Nanobody variants against D-alanyl carrier protein

This site on D-alanyl carrier protein poses a mixed chemical problem. Its largely helical surface presents leucine and isoleucine side chains right beside a serine and several acidic residues, so a nanobody has to cover nonpolar surface while leaving the neighboring polar groups with either a partner or access to water. Every structure and binding outcome here comes from computation rather than experiment.

Target sequence: MKEKVLEIFIEVTGNDEISEDLDLNLFDAGLLDSLAIIEVLLQLEEKLGIKLQPTDLEREDMSTVNKLTAFLENRK

Starting nanobody: QLQLVESGGGLVQAGGSMRLSCAASGSISGYMMGWHRQAPGKQRELVAAITKGNAMYDDSVKGRFTISRDNTKNTVYLQMNSLKVEDTAVYYCARLKKVHRPPEYWGQGTQVTVSS

Computed backbone of the complex, before any changes:
């Protein structure tokens, strides 16, 4: 799970340095914004078969690699 | 080569509403589509994006603009409510791969002018 979430965030942000700190808040760092969430949701469906709408989570649930991984593991 | 043609722009008073349409020359099903705008002297900025079921917005238009699509008509819409003078821009329809990268295709744009 975590490895796929990391891959998704690297692809969406274009920043592979995310792998160096899985607790980096991507919104605070300016690597994600509201528009970029649509790419994260799209790739969760395409890569993991996980279909989410924006109302299924809060920004904080997806703010780091570790938080999104925990969110996805706890939904199942 | 996909062609995108915007329509529906014009002059509107502040607080008013306007609906833009974007007709595509081919299928848009399965593609991410978006609306950008370019105010005078500014860079083009993405304001709304839509996939098959999800839509996201720039914070400057959230709650006022709604992007939608009709894949059977190969058409994308932008409903703009509570318009402000700051919304004055040329609005461009686009087909996107990534929200913060240049689009694959642009329309020619439609002017929206919001008067006070």
């Amino acid at each position: 799970m975590k490895e796929k979430v990391l891959e998704i965030f690297i692809e969406v942000t274009g920043n592979d340095e995310i792998s160096e700190d899985l607790d980096l808040n991507l919104f605070d760092a300016g690597l994600l914004d509201s528009l970029a969430i649509i790419e994260v949701l799209l790739q969760l469906e395409e890569k993991l078969g996980i279909k989410l709408q924006p109302t299924d989570l809060e920004r904080e649930d997806m703010s780091t690699v570790n938080k999104l991984t925990a969110f996805l593991e706890n939904r199942k | 080569q996909l062609q995108l043609v915007e329509s529906g722009g014009g002059l509107v008073q502040a607080g008013g509403s306007m609906r833009l349409s974007c007709a595509a020359s081919g299928s848009i099903s399965g593609y991410m589509m978006g609306w950008h705008r370019q105010a005078p002297g500014k860079q083009r900025e993405l304001v709304a994006a839509i996939t098959k079921g999800n839509a996201m917005y720039d914070d400057s238009v959230k709650g006022r603009f709604t992007i939608s699509r009709d894949n059977t008509k190969n058409t994308v819409y932008l409903q703009m409510n509570s318009l402000k003078v700051e919304d004055t821009a040329v609005y461009y329809c686009a087909r996107l791969k990534k929200v913060h990268r240049p689009p694959e295709y642009w329309g020619q744009g439609t002017q929206v002018t919001v008067s006070s």

Residues are numbered sequentially along each chain, not by an antibody scheme. In the starting model, the binder's CDR2 loop sets T51, N54 and M56 against a patch that includes target I37, I38 and P54. Its CDR3 loop brings K98 and V99 to target E39, and H100 to target D33. From the binder's framework, L46 meets target L35, while D59 and K62 hydrogen-bond to target S34. All swaps are in the binder, and each candidate is compared with its parent, the best design so far.

V99N, in CDR3, is predicted to weaken binding sharply. The parent's valine rests against target L35 and E39, and its backbone hydrogen-bonds to E39. Asparagine is similar in size but polar, and is probably a poor neighbor for the leucine. The candidate has no reliably modelled position on the target, so its own contacts are unknown. The parent stays.

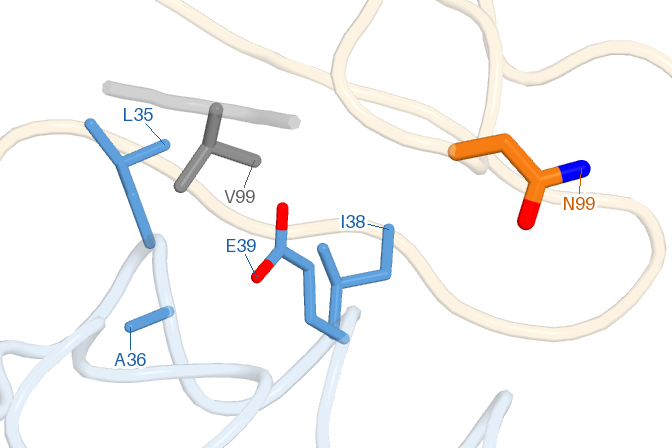
V99N laid onto the parent's pose, with the old side chain in gray, the new one in orange, and target L35, A36, I38 and E39 in blue. In every panel, a dashed line is a polar contact in that particular model; some don't hold up in repeat predictions, and the text doesn't count them.

With M56L, in CDR2, computed binding goes far down. Methionine reaches across target S34, I37, I38 and P54. Leucine is also nonpolar, but it is shorter and branched, and may be unable to follow the same surface. The new complex is too uncertain to confirm this, and methionine is kept.

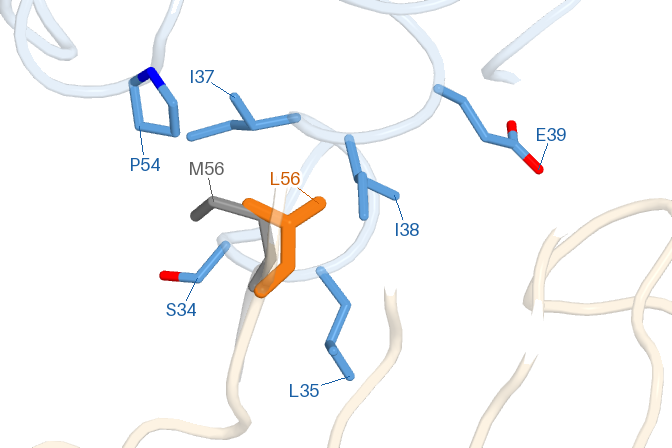
M56L laid onto the parent's pose, near target S34, I37, I38 and P54.

D58E+K97R, one swap in CDR2 and one in CDR3, is predicted to weaken binding. In the parent, binder D58 only grazes target L35, and binder K97 has no lasting contact. Both swaps preserve charge, and the candidate cannot be placed with confidence, so the contacts do not explain the loss. Neither swap is kept.

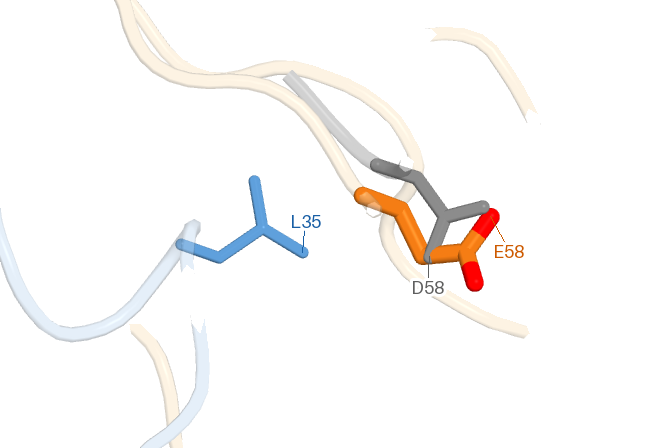
The D58E swap beside target L35.

For N54H, in CDR2, computed binding goes down steeply. The asparagine hydrogen-bonds to the backbone of target L52 and lies against target P54. A histidine ring may fail to reproduce that bond while offering little in its place, although there is no dependable model of the new interface. The parent is unchanged.

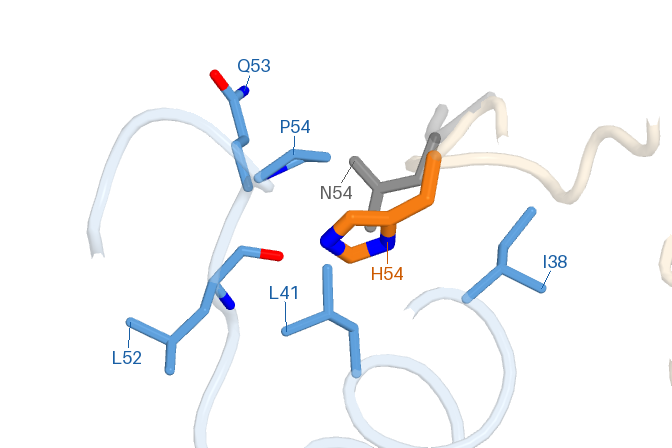
N54H laid onto the parent's pose, with target I38, L41, L52, Q53 and P54.

V99W is predicted to weaken binding greatly, and is dropped. How this candidate sits on the target is unresolved, but tryptophan probably overfills the space that valine occupies by target L35 and E39. Taken with V99N, this suggests that the position needs a side chain that is both compact and nonpolar.

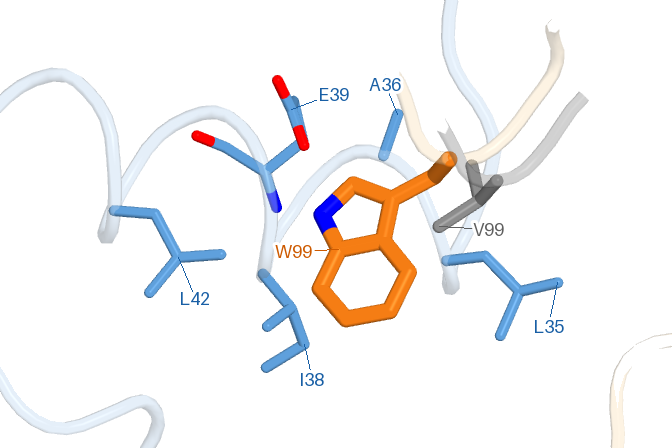
V99W among target L35, A36, I38, E39 and L42.

With Y57M, in CDR2, computed binding goes up. Tyrosine and methionine both make only glancing contact with target S34 and L35, so the contacts do not account for the gain. A flexible chain might settle at this margin more easily than an aromatic ring, but that is conjecture. This candidate becomes the parent.

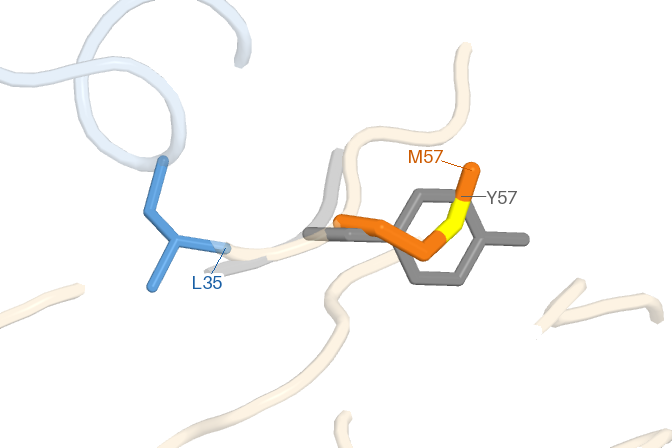
Y57M beside target L35.

T51H+M56L, both in CDR2, is predicted to weaken binding. Histidine keeps threonine's contact with target I38 and adds L42, while leucine holds target I37, I38 and P54 but loses S34 and L35. Elsewhere, binder M32 gains contact with target I38 and binder K52 forms a salt bridge with target E45, but binder N54 loses target I38 and its bond to the L52 backbone. The losses apparently outweigh the gains, though the two swaps cannot be separated here. Both are dropped.

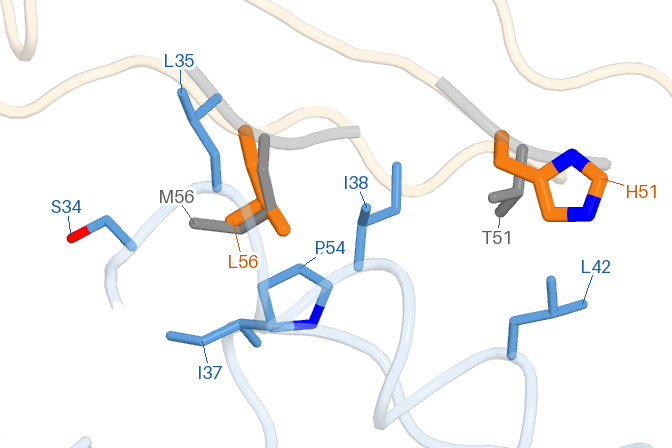
T51H+M56L with target S34, L35, I37, I38, L42 and P54.

T51V is predicted to strengthen binding. Valine has nearly the shape of threonine, with a methyl group in place of the hydroxyl. It keeps the contact with target I38 and adds target L42, which binder K52 now touches as well. A wholly nonpolar side chain plausibly suits these two hydrocarbon neighbors better. T51V is carried forward alongside Y57M.

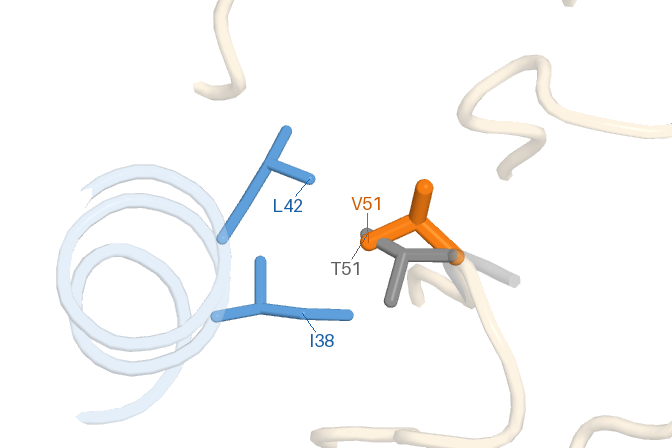
T51V next to target I38 and L42.

With V51A, computed binding goes down. Alanine still contacts target I38 and L42, but with two fewer carbons it probably fills the space between them less completely. Touching the same residues need not mean burying the same amount of surface. Valine stays.

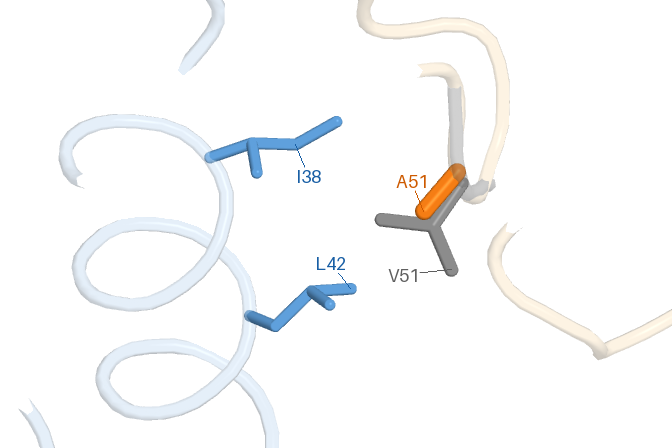
V51A next to target I38 and L42.

The pair D58E+K98R is predicted to weaken binding. Glutamate keeps the contact with target L35 and no longer sits close to the like charge of target D33. In CDR3, arginine retains lysine's salt bridge to target E39 and its bond to the E11 backbone, and adds a salt bridge to E11, but loses the bond to the target V12 backbone. The charge changes look favorable, so the contacts give no clear explanation. D58E has now appeared in two losing pairs, though never alone. The parent stands.

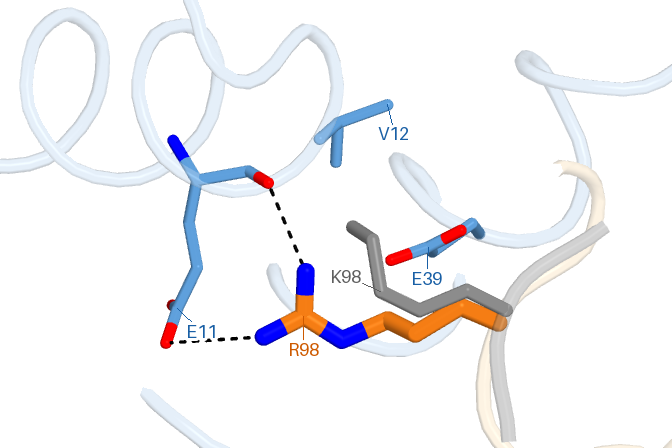
The K98R swap with target E11, V12 and E39.

G53D, in CDR2, leaves computed binding about the same. Neither glycine nor aspartate makes a persistent contact with the target. A salt bridge appears between binder K52 and target E45 without a net benefit, perhaps because pairing surface charges repays little more than the cost of displacing their water. The swap is not kept.

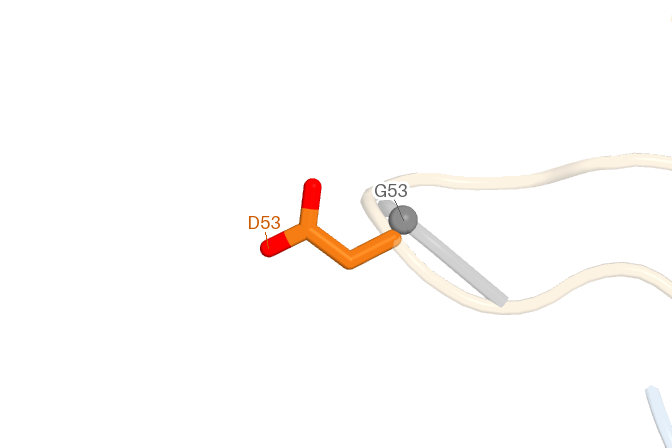
G53D, with no target residue near enough to be drawn.

For V51F, computed binding goes far down. Phenylalanine meets target I38 and L42 as valine does, but binder K52 loses its contact with L42. The ring may be bulky enough to push the neighboring part of the loop away. Since alanine also falls short, an intermediate size seems to fit best, and valine remains.

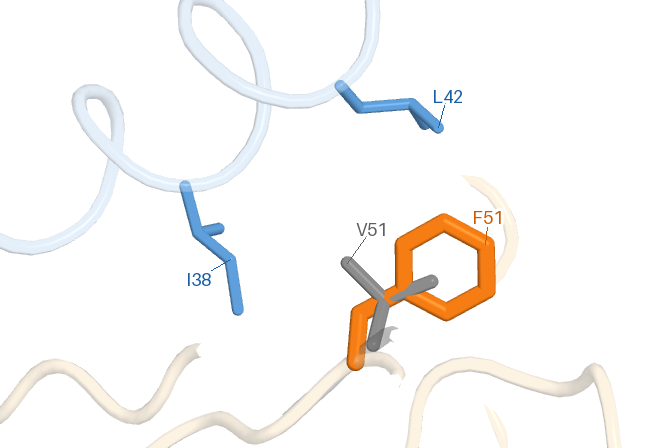
V51F next to target I38 and L42.

M56Y is predicted to weaken binding severely. A rigid ring with a hydroxyl replaces the flexible chain that spans target S34, I37, I38 and P54. A shape mismatch is plausible, but the modelled complex is too uncertain to show one. The parent is retained.

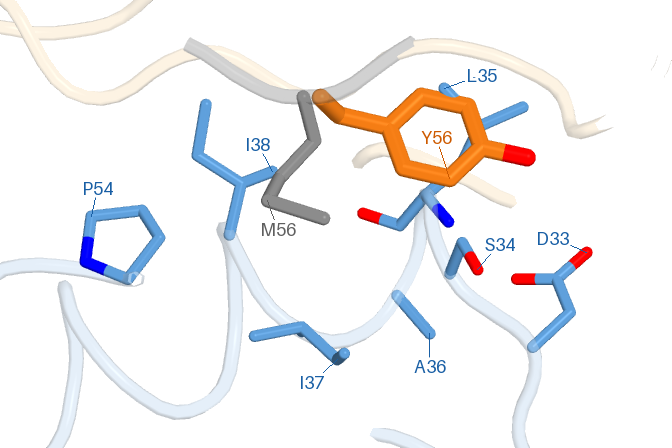
M56Y laid onto the parent's pose, near target S34, L35, I37, I38 and P54.

With H100W, in CDR3, computed binding goes down sharply. The parent's histidine lies against target D33 and hydrogen-bonds to it. Tryptophan can also donate a hydrogen bond, but its larger ring system probably cannot do so from the same place. No trustworthy arrangement emerges for this candidate, and histidine stays.

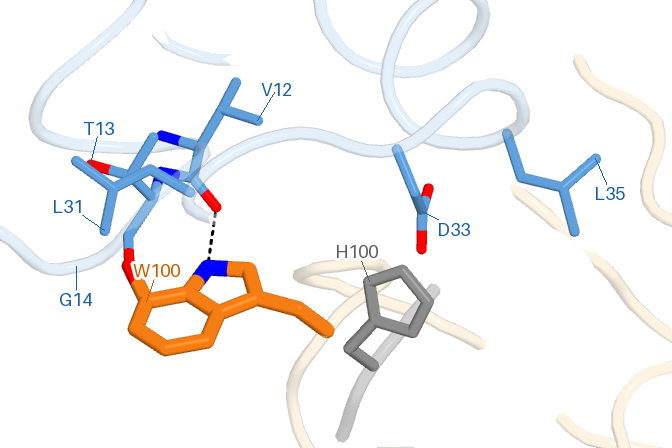
H100W with target V12, T13, G14, L31, D33 and L35.

M32V+I50F, in CDR1 and CDR2 respectively, is predicted to weaken binding by a wide margin. Binder M32 only brushes target I38, E39 and L42, and binder I50 just reaches I38. Such light contacts do not explain so large a loss, and the candidate's placement is uncertain. Either swap might disturb the nanobody's own packing beneath its loops. Both are discarded.

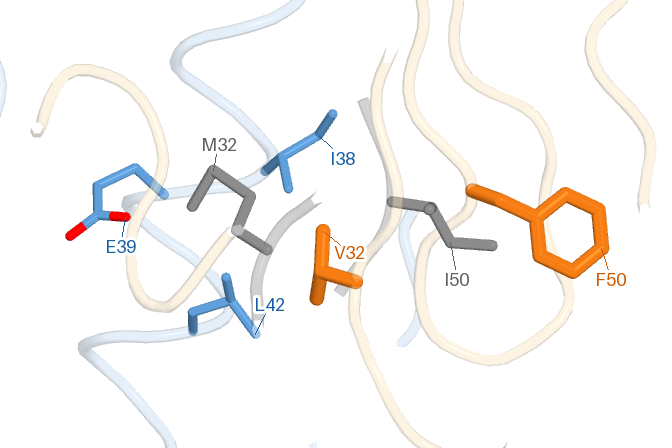
M32V+I50F with target I38, E39 and L42.

M56L, now on the parent carrying T51V and Y57M, again sends computed binding far down. This time the contacts can be read: leucine keeps target I37, I38 and P54 but loses S34. That supports the inference that methionine's reach and shape matter as well as its nonpolar character. Methionine stays.

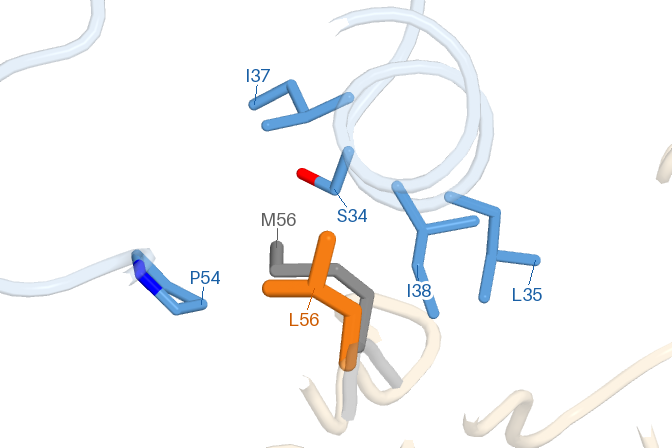
M56L among target S34, L35, I37, I38 and P54.

M56L+D58G is predicted to weaken binding greatly. Leucine again loses target S34. Glycine removes the negative charge near target D33, but also gives up most of the contact with target L35. M56L alone causes a large drop on this parent, so the result says little about D58G except that it provides no rescue. Neither is carried forward.

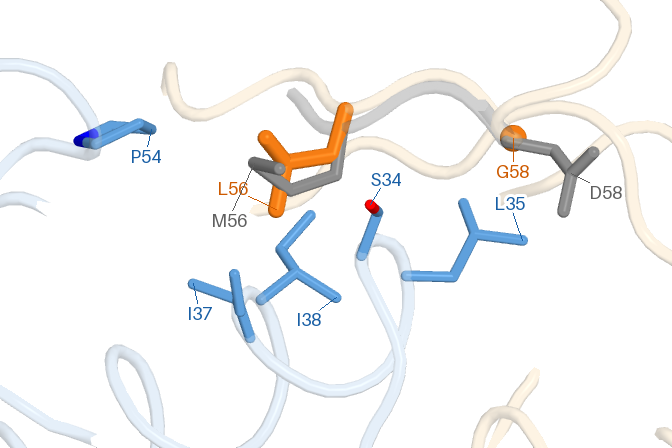
M56L+D58G with target S34, L35, I37, I38 and P54.

With G53R+N54I, adjacent swaps in CDR2, computed binding goes up. Where glycine had no lasting contact, arginine hydrogen-bonds through its backbone to target Q53. Isoleucine gives up asparagine's bond to the target L52 backbone, keeps P54, and adds I38 and L41. The salt bridge from binder K52 to target E45 also appears, though it brought no net gain with G53D. Broader nonpolar contact may more than repay the lost bond, but neither swap is tested alone, so the credit belongs to the pair. This candidate becomes the parent.

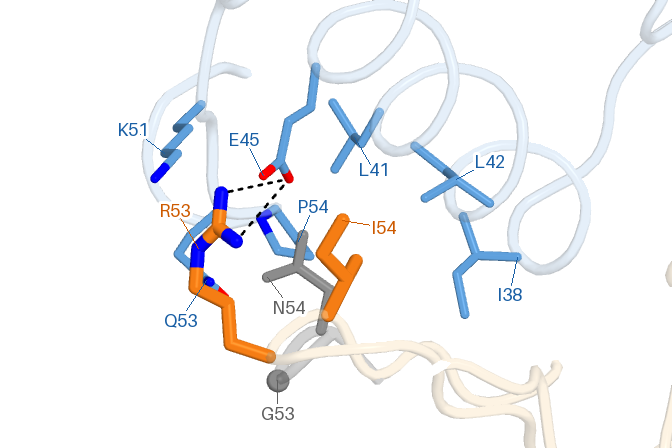
G53R+N54I with target I38, L41, L42, E45, Q53 and P54.

A49Y+M56R, both in CDR2, is predicted to weaken binding sharply. Tyrosine adds bulk where alanine only skims target L35 and I38, and arginine brings a charge to the mostly nonpolar patch that methionine covers. Either could be responsible, and the model offers no reliable view of the new contacts. The parent is kept.

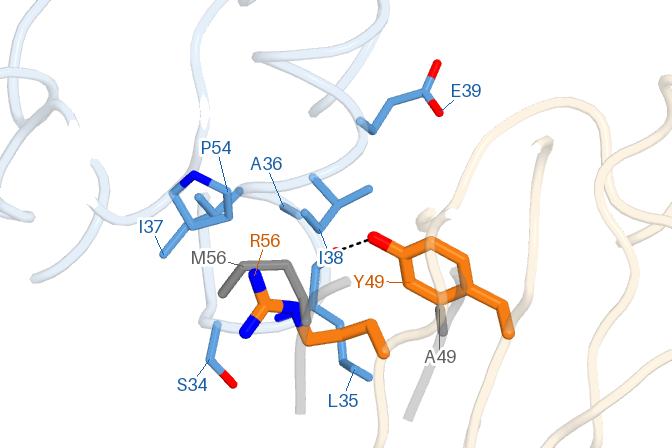
A49Y+M56R with target S34, L35, I37, I38 and P54.

The best design of the series is T51V+G53R+N54I+Y57M. Its predicted binding is far stronger than that of the starting nanobody, and its interface is modelled with confidence.

Final sequence: QLQLVESGGGLVQAGGSMRLSCAASGSISGYMMGWHRQAPGKQRELVAAIVKRIAMMDDSVKGRFTISRDNTKNTVYLQMNSLKVEDTAVYYCARLKKVHRPPEYWGQGTQVTVSS

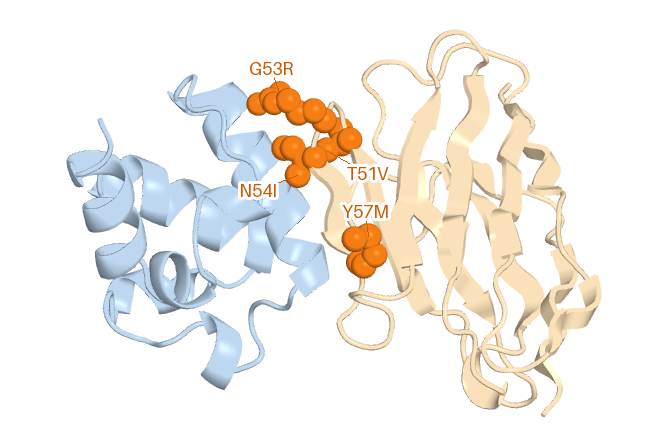
The whole final complex, with the target in pale blue, the binder in pale orange and the side chains that differ from the start as orange spheres.

The predictions favor a binder that covers the target's nonpolar patch, centered on I38, with closely fitted CDR2 side chains. Binder position 51 does best with valine, medium-sized and nonpolar, against target I38 and L42. Position 56 favors the long, unbranched methionine, which stretches across target S34, I37, I38 and P54. Isoleucine at 54, in company with arginine at 53, extends the cover to target L41. Methionine is also preferred to tyrosine at 57, for reasons the contacts leave open.

Around that patch, the favored design keeps a compact valine at binder position 99 against target L35, A36 and E39, and gives the polar groups partners. Binder K98 pairs with target E39 and the E11 backbone, binder H100 with target D33, and binder K52 with target E45. In the framework, binder D59 meets target S34 and R59, and binder L46 meets target L35, although no candidate tests those two positions.

The predictions argue against large aromatic rings at binder positions 51, 56, 99 and 100, histidine at 54, asparagine at 99, and shrinking 51 to alanine. They also discourage treating a conservative swap as a safe one, since even leucine in place of methionine at 56 carries a large predicted cost to binding.